Designing a nanobody against cytochrome C2

The target is cytochrome C2 from Alphaproteobacteria.

Target sequence: MAIDRLDAGNKIFSLGVRYNGVVTTAGIVAEDLKADARGQATQILKTIDKVLSHFGTSKGRLLTASLWVSDIRHRAGVNEAWLEWVDQAALPTRATVEAKLADPAMLVEIQVSAAV

Starting nanobody, numbered sequentially like the target: QVQLVETGGGLVQAGGSLRLSCATSGFILELFSLGWYRQAPGKERELVASIRRSGSTKYADSVKGRFTISRDNAKNTISLEMNSLKPDDTAVYYCNILNGFYGPAENWGQGTQVTVSS

Predicted structure:
Amino acid sequence: MAIDRLDAGNKIFSLGVRYNGVVTTAGIVAEDLKADARGQATQILKTIDKVLSHFGTSKGRLLTASLWVSDIRHRAGVNEAWLEWVDQAALPTRATVEAKLADPAMLVEIQVSAAV
Amino acid sequence: QVQLVETGGGLVQAGGSLRLSCATSGFILELFSLGWYRQAPGKERELVASIRRSGSTKYADSVKGRFTISRDNAKNTISLEMNSLKPDDTAVYYCNILNGFYGPAENWGQGTQVTVSS
């Protein structure tokens, strides 16, 4: 089976990969890091929509979601953005944990997989 | 793979104008901030204009007011309109992805030569 890769513009990782009917995204962070946790999550989820659409799928076919927050207190704001975005008929598995992220201003990072 | 193809350079008299174009492929253009760089002989490559995903722009002092960067996400292109050109603008011009979350871009095109005669 062919592996289809969406370039992230660097030599370290792919922005998304499709293999055997499944798409997995990279961990996605917000561009505008001055936003609060809700705003950062909103930006991330919009980016995820575009990556999934590139591979011919959508949030209606989510399988898994991994969320890393810099402080667990950000979870409430992230959930506000998530609930506005997610397809209630197609909820993925989801894990949310606290972790130091690559930049102190990053409040949340999200990685998903979806069926194609 | 990221591909960037620059066109639109040429020889122009001082005070003249040129419009550079950068055709992009292999990535989702609207997810990236991009810039135009230039490199004169014997000098380091320098960023002269940048455009964010939001559309906001920044310019080097040496080109501010004379150059305009724009993007067309639907056509996968970035453009640089250059007005009031000076001999000091003579260089090879390149477009590329800006250093985003994950380090510097390493996929450079051949560039397009701009030569401004006095």

All structures and binding outcomes here are computed predictions, not measurements.

The first design, L31N, brings a large predicted loss. In the starting nanobody, the initial reference, Leu31 of CDR1 rests against the target's helical residues Thr47 and Lys50. With asparagine, no reliable pose emerges. The likely reason is that a polar amide cannot replace leucine against the nonpolar parts of those side chains.

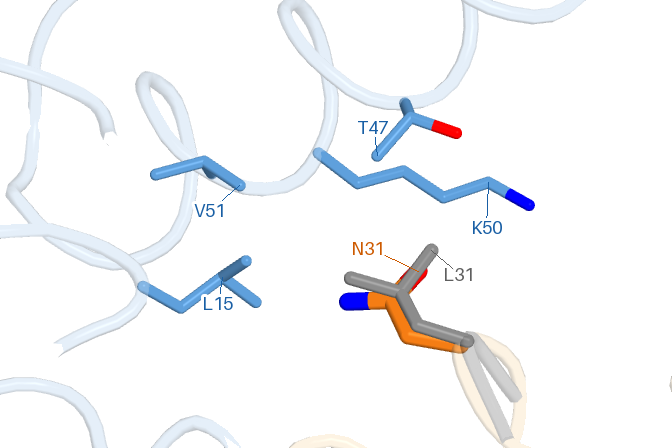
L31N laid onto the earlier pose near target Leu15, Thr47, Lys50 and Val51, with the old side chain gray, the new one orange and target residues blue. Each close-up shows one of several predicted models, with close polar atoms joined by dashes; the description keeps to bonds found in a majority of the models.

L29F+A105P is expected to help and becomes the reference. Neither leucine nor phenylalanine at CDR1 position 29 holds a steady target contact, and Pro105 in CDR3 only grazes the target's Gly9, as alanine did. The contacts do not explain the gain, and neither replacement can be credited alone.

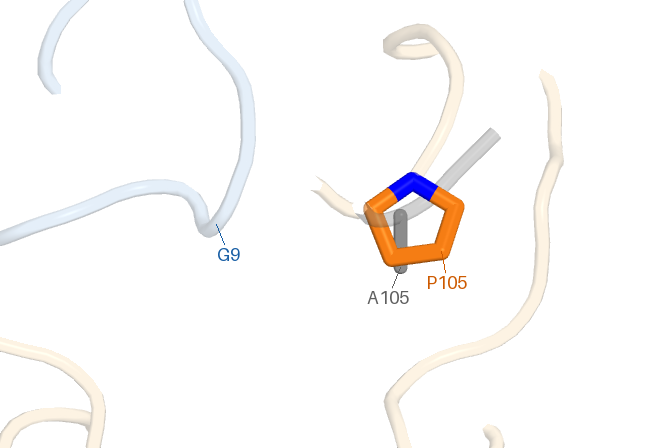
A105P beside target Gly9.

E106A gives a predicted gain and is carried forward. Like the glutamate before it, Ala106 in CDR3 lies against the target's Asn10 and Lys11, and it adds a backbone-to-backbone hydrogen bond with Gly9. The smaller side chain may let the main chains approach, although the binder's Arg52 loses its salt bridge to target Glu31.

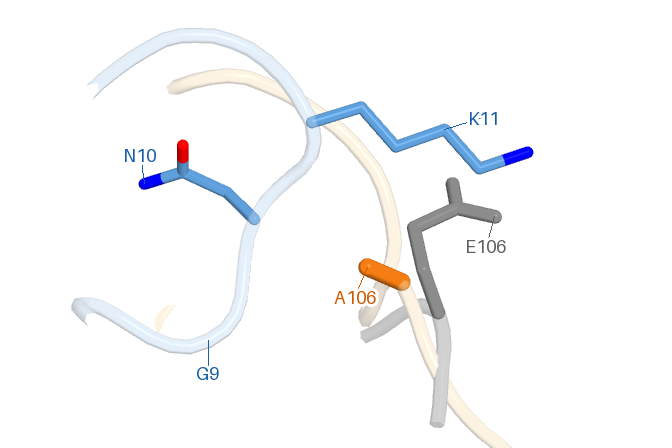
E106A with target Gly9, Asn10 and Lys11.

Y102Q leaves predicted binding about the same, so the reference stands. Tyr102 in CDR3 leans on the target's Phe13, whereas glutamine only brushes Val29. The binder's Pro104 gains contacts with target Lys11 and Ile12, while Ala106 leaves Lys11. These shifts may cancel, and the aromatic ring appears dispensable.

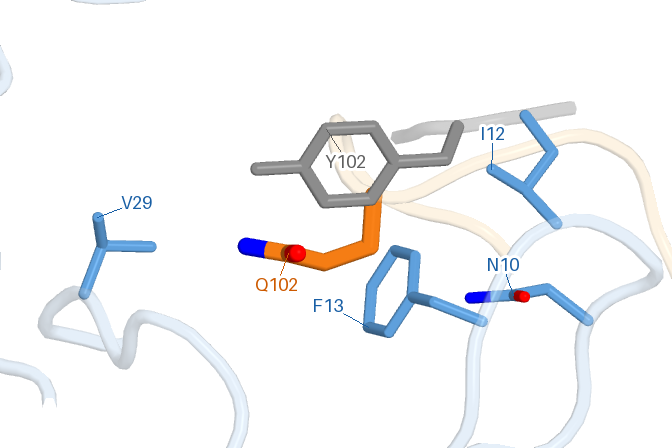
Y102Q with target Asn10, Ile12, Phe13 and Val29.

With G103I, the nanobody is predicted to bind more tightly, and this design becomes the reference. Gly103 in CDR3 has no stable contact, but isoleucine reaches the target's Asn10. The binder's Phe32 also gains target Leu15, and Pro104 engages Lys11 and Ile12, while Phe101, Tyr102 and Ala106 give up contacts. A branched hydrophobic side chain plausibly fills space that glycine leaves empty.

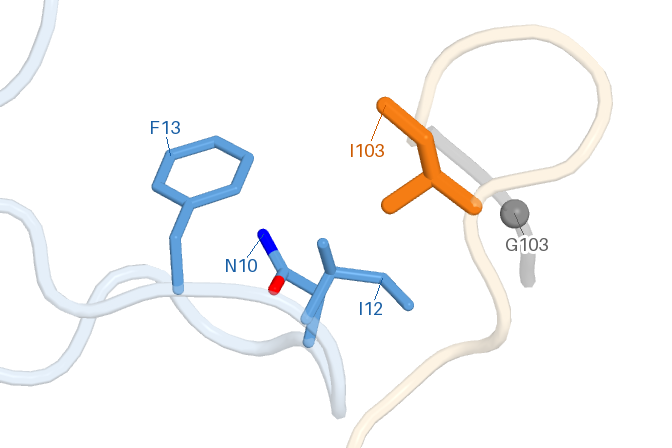
G103I with target Asn10, Ile12 and Phe13.

S33A+Y102G is a predicted gain, and both replacements are kept. Alanine at CDR1 position 33 gives up serine's hydrogen bond to the target's Glu31, and position 102 has no steady contact before or after. Elsewhere, the backbone of the binder's Ser54 now bonds to Glu31, and its Asn99 bonds to target Asn10 and the Ala8 backbone, while Pro104 and Ala106 lose backbone bonds. The smaller residues may let the loops resettle, but their contributions cannot be separated.

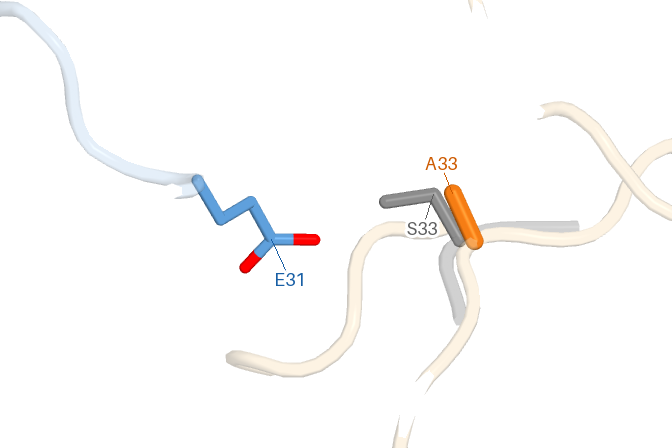
S33A beside target Glu31.

I28V is expected to hurt and is not kept. Valine in CDR1 touches the same target residues as isoleucine, Leu6 and His54, and the binder's Ala106 regains its bond to Gly9. The list of contacts does not explain the loss, though a side chain shorter by one carbon may fit less snugly.

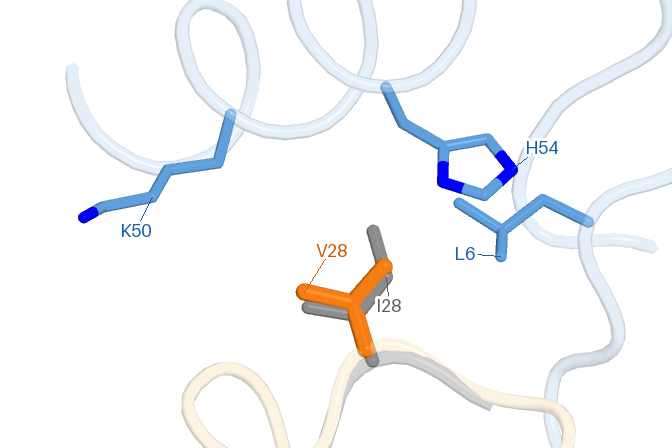
I28V with target Leu6, Lys50 and His54.

A large predicted loss follows from N99F. In the reference, Asn99 of CDR3 hydrogen-bonds to the target's Ala8 backbone and to Asn10. Phenylalanine lies against Gly9 and Asn10, but its ring can make neither bond. Backbone bonds gained by the binder's Val2 and Pro104 apparently do not compensate.

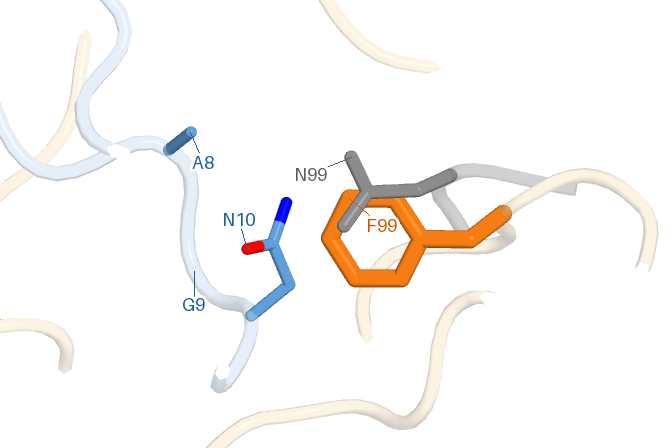
N99F with target Ala8, Gly9 and Asn10.

N99Y is predicted to bind far more weakly than the reference. Tyrosine keeps a hydrogen bond to the target's Ala8 backbone and touches Ala8 and Asn10, but the bond to Asn10 disappears, as does that between the binder's Ser54 and target Glu31. A polar group alone seems insufficient, and asparagine's compact shape probably matters too.

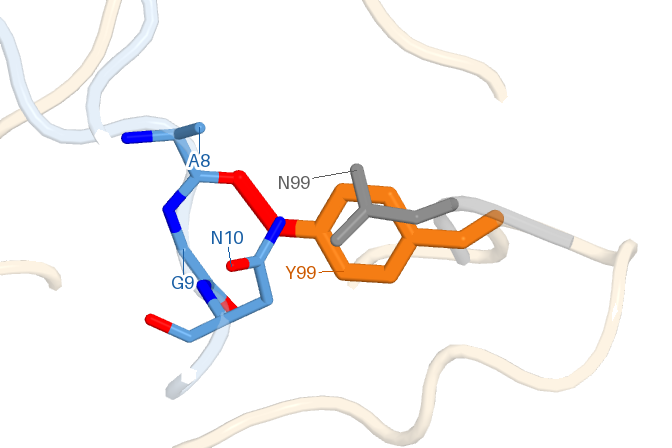
N99Y with target Ala8, Gly9 and Asn10.

F32T produces a predicted loss. Phe32 in CDR1 sits against the target's Ala8 and Leu15, both nonpolar, whereas threonine keeps no lasting contact. It is probably too short and polar to cover this patch.

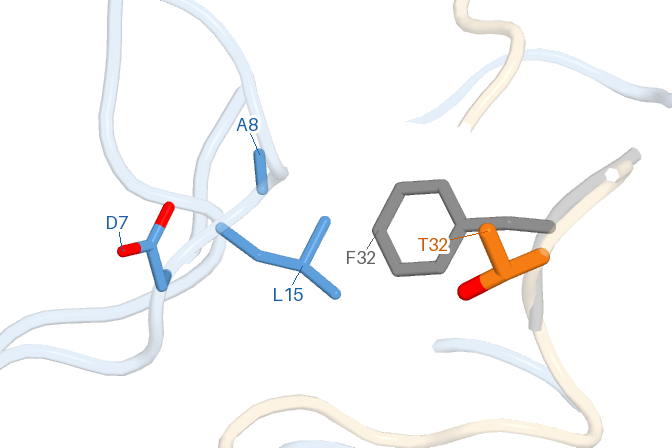
F32T with target Asp7, Ala8 and Leu15.

F101H+P104Q is expected to hurt. Phe101 in CDR3 nestles against the target's Leu33, Asp103 and Met106, and the more polar histidine holds none of them. Gln104 makes a backbone bond with target Lys11 where proline only skimmed Asn10, but the binder's Asn99 and Ser54 lose hydrogen bonds. Lost hydrophobic packing is a plausible cause, though neither replacement is tested alone.

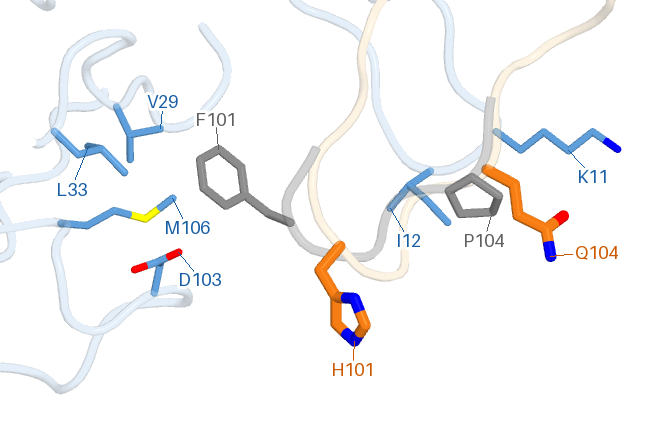
F101H+P104Q with target Lys11, Ile12, Val29, Leu33, Asp103 and Met106.

For F32Y, the predicted loss is large. Tyrosine still touches the target's Ala8 and adds a hydrogen bond to its backbone, but it loses Leu15. The binder's Asn99 shifts its backbone partner from Ala8 to Gly9, and Ser54 lets go of Glu31. The added hydroxyl may suit this nonpolar patch poorly and compete with Asn99.

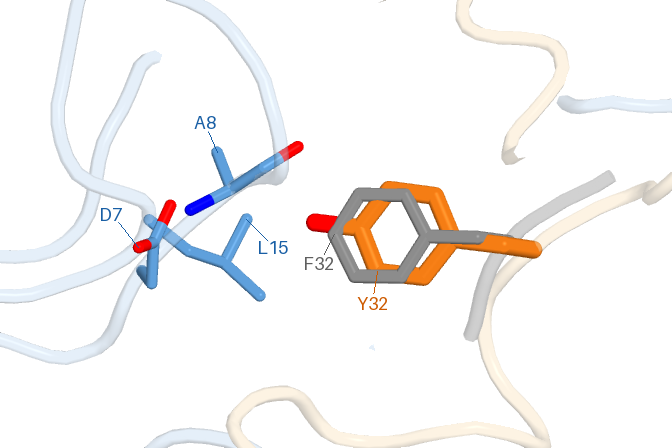
F32Y with target Asp7, Ala8 and Leu15.

N99E is expected to hurt greatly. Glutamate keeps none of asparagine's contacts with the target's Ala8 and Asn10, and the binder's Ser54 again loses Glu31. A carboxylate cannot donate hydrogen bonds as an amide does. Together with the aromatic replacements, this suggests that the site needs a small, neutral, polar side chain.

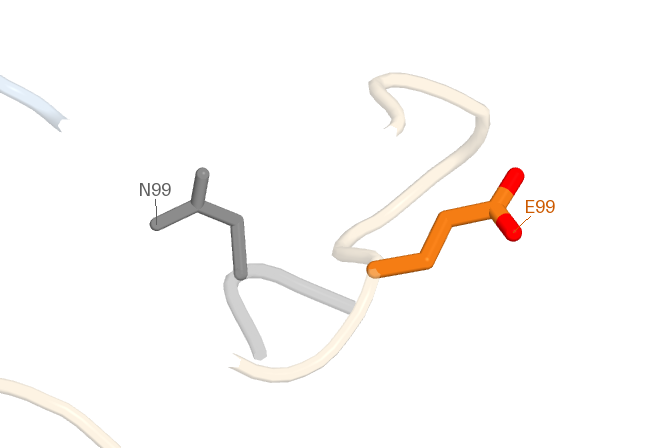
N99E with the old binder laid onto the new pose, and no target residue close enough to be drawn.

The design I28Y+S54T is predicted to bind much more weakly. Tyr28 keeps the target's His54 but trades Leu6 for Lys50, and Thr54 in CDR2 lacks serine's backbone bond to Glu31. The binder's Arg52 gains a salt bridge to target Asp32, yet Asn99 loses its hydrogen bonds. Added bulk at either position could be shifting the binder.

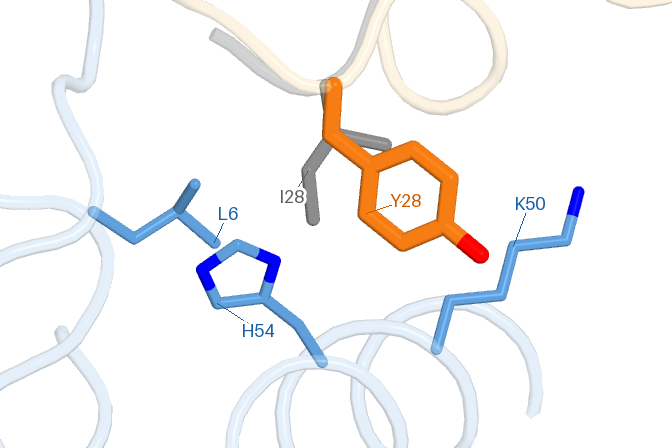
I28Y with target Leu6, Lys50 and His54.

F32S gives a predicted loss. Serine holds neither of phenylalanine's target partners, Ala8 and Leu15, and the bond from the binder's Ser54 to Glu31 also goes. All the replacements tried here lose Leu15, which points to the value of a large, wholly nonpolar side chain.

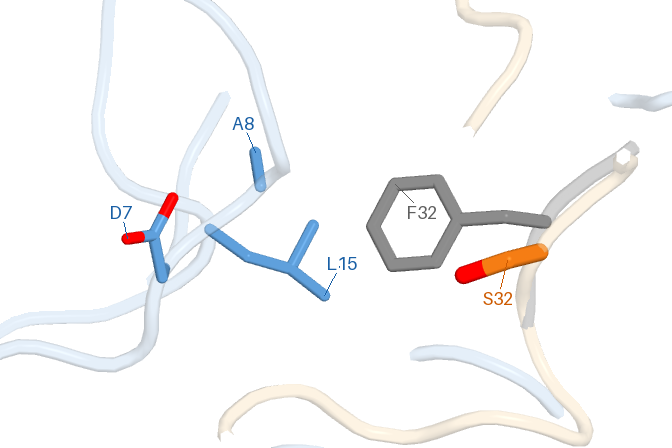
F32S with target Asp7, Ala8 and Leu15.

E30R+A33F brings a large predicted loss. In the reference, Glu30 of CDR1 forms a salt bridge with the target's Lys50, and Ala33 lightly touches Glu31. The new design has no dependable pose to inspect. Arginine could repel Lys50 and phenylalanine could crowd Glu31, so either or both may be responsible.

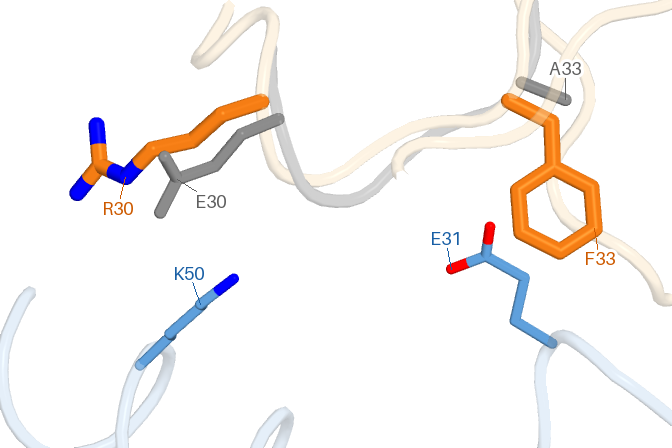
E30R+A33F with target Glu31 and Lys50.

The best design is therefore the reference established by S33A+Y102G, carrying L29F+S33A+Y102G+G103I+A105P+E106A. It is predicted to bind far more tightly than the starting nanobody, with a confidently modelled interface.

Final sequence: QVQLVETGGGLVQAGGSLRLSCATSGFIFELFALGWYRQAPGKERELVASIRRSGSTKYADSVKGRFTISRDNAKNTISLEMNSLKPDDTAVYYCNILNGFGIPPANWGQGTQVTVSS

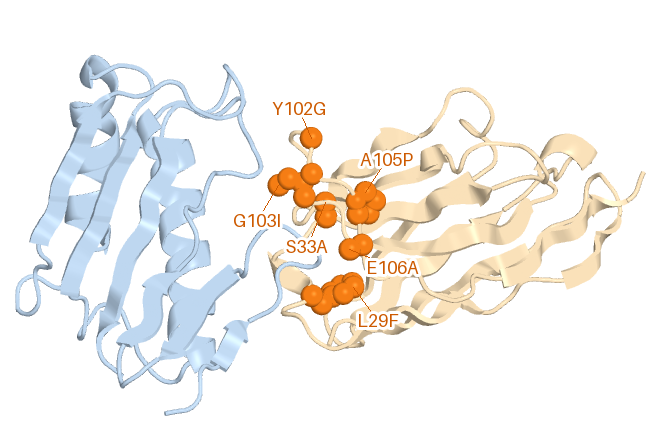
The final complex, with the target pale blue, the binder pale orange and side chains that differ from the start as orange spheres.

Against this target, the predictions favor nonpolar side chains of well-matched size in CDR1: Ile28 against the target's Leu6 and His54, Leu31 against Thr47 and Lys50, and Phe32 against Ala8 and Leu15. In CDR3, they favor the compact amide of Asn99 for bonding to target Ala8 and Asn10, a hydrophobic Ile103 against Asn10, Ile12 and Phe13, and a small Ala106 beside Asn10 and Lys11.

With less certainty, because the replacements come in pairs, they favor keeping the binder's Glu30 opposite Lys50, Phe101 against Leu33 and Met106, and small residues at 33 and 102. The binder's Arg52, Arg53 and Ser54 complete the modelled interface by hydrogen-bonding to target Glu31. The changes to avoid are polar replacements at binder positions 31 and 32, a shorter side chain at 28, and aromatic or acidic residues at 99.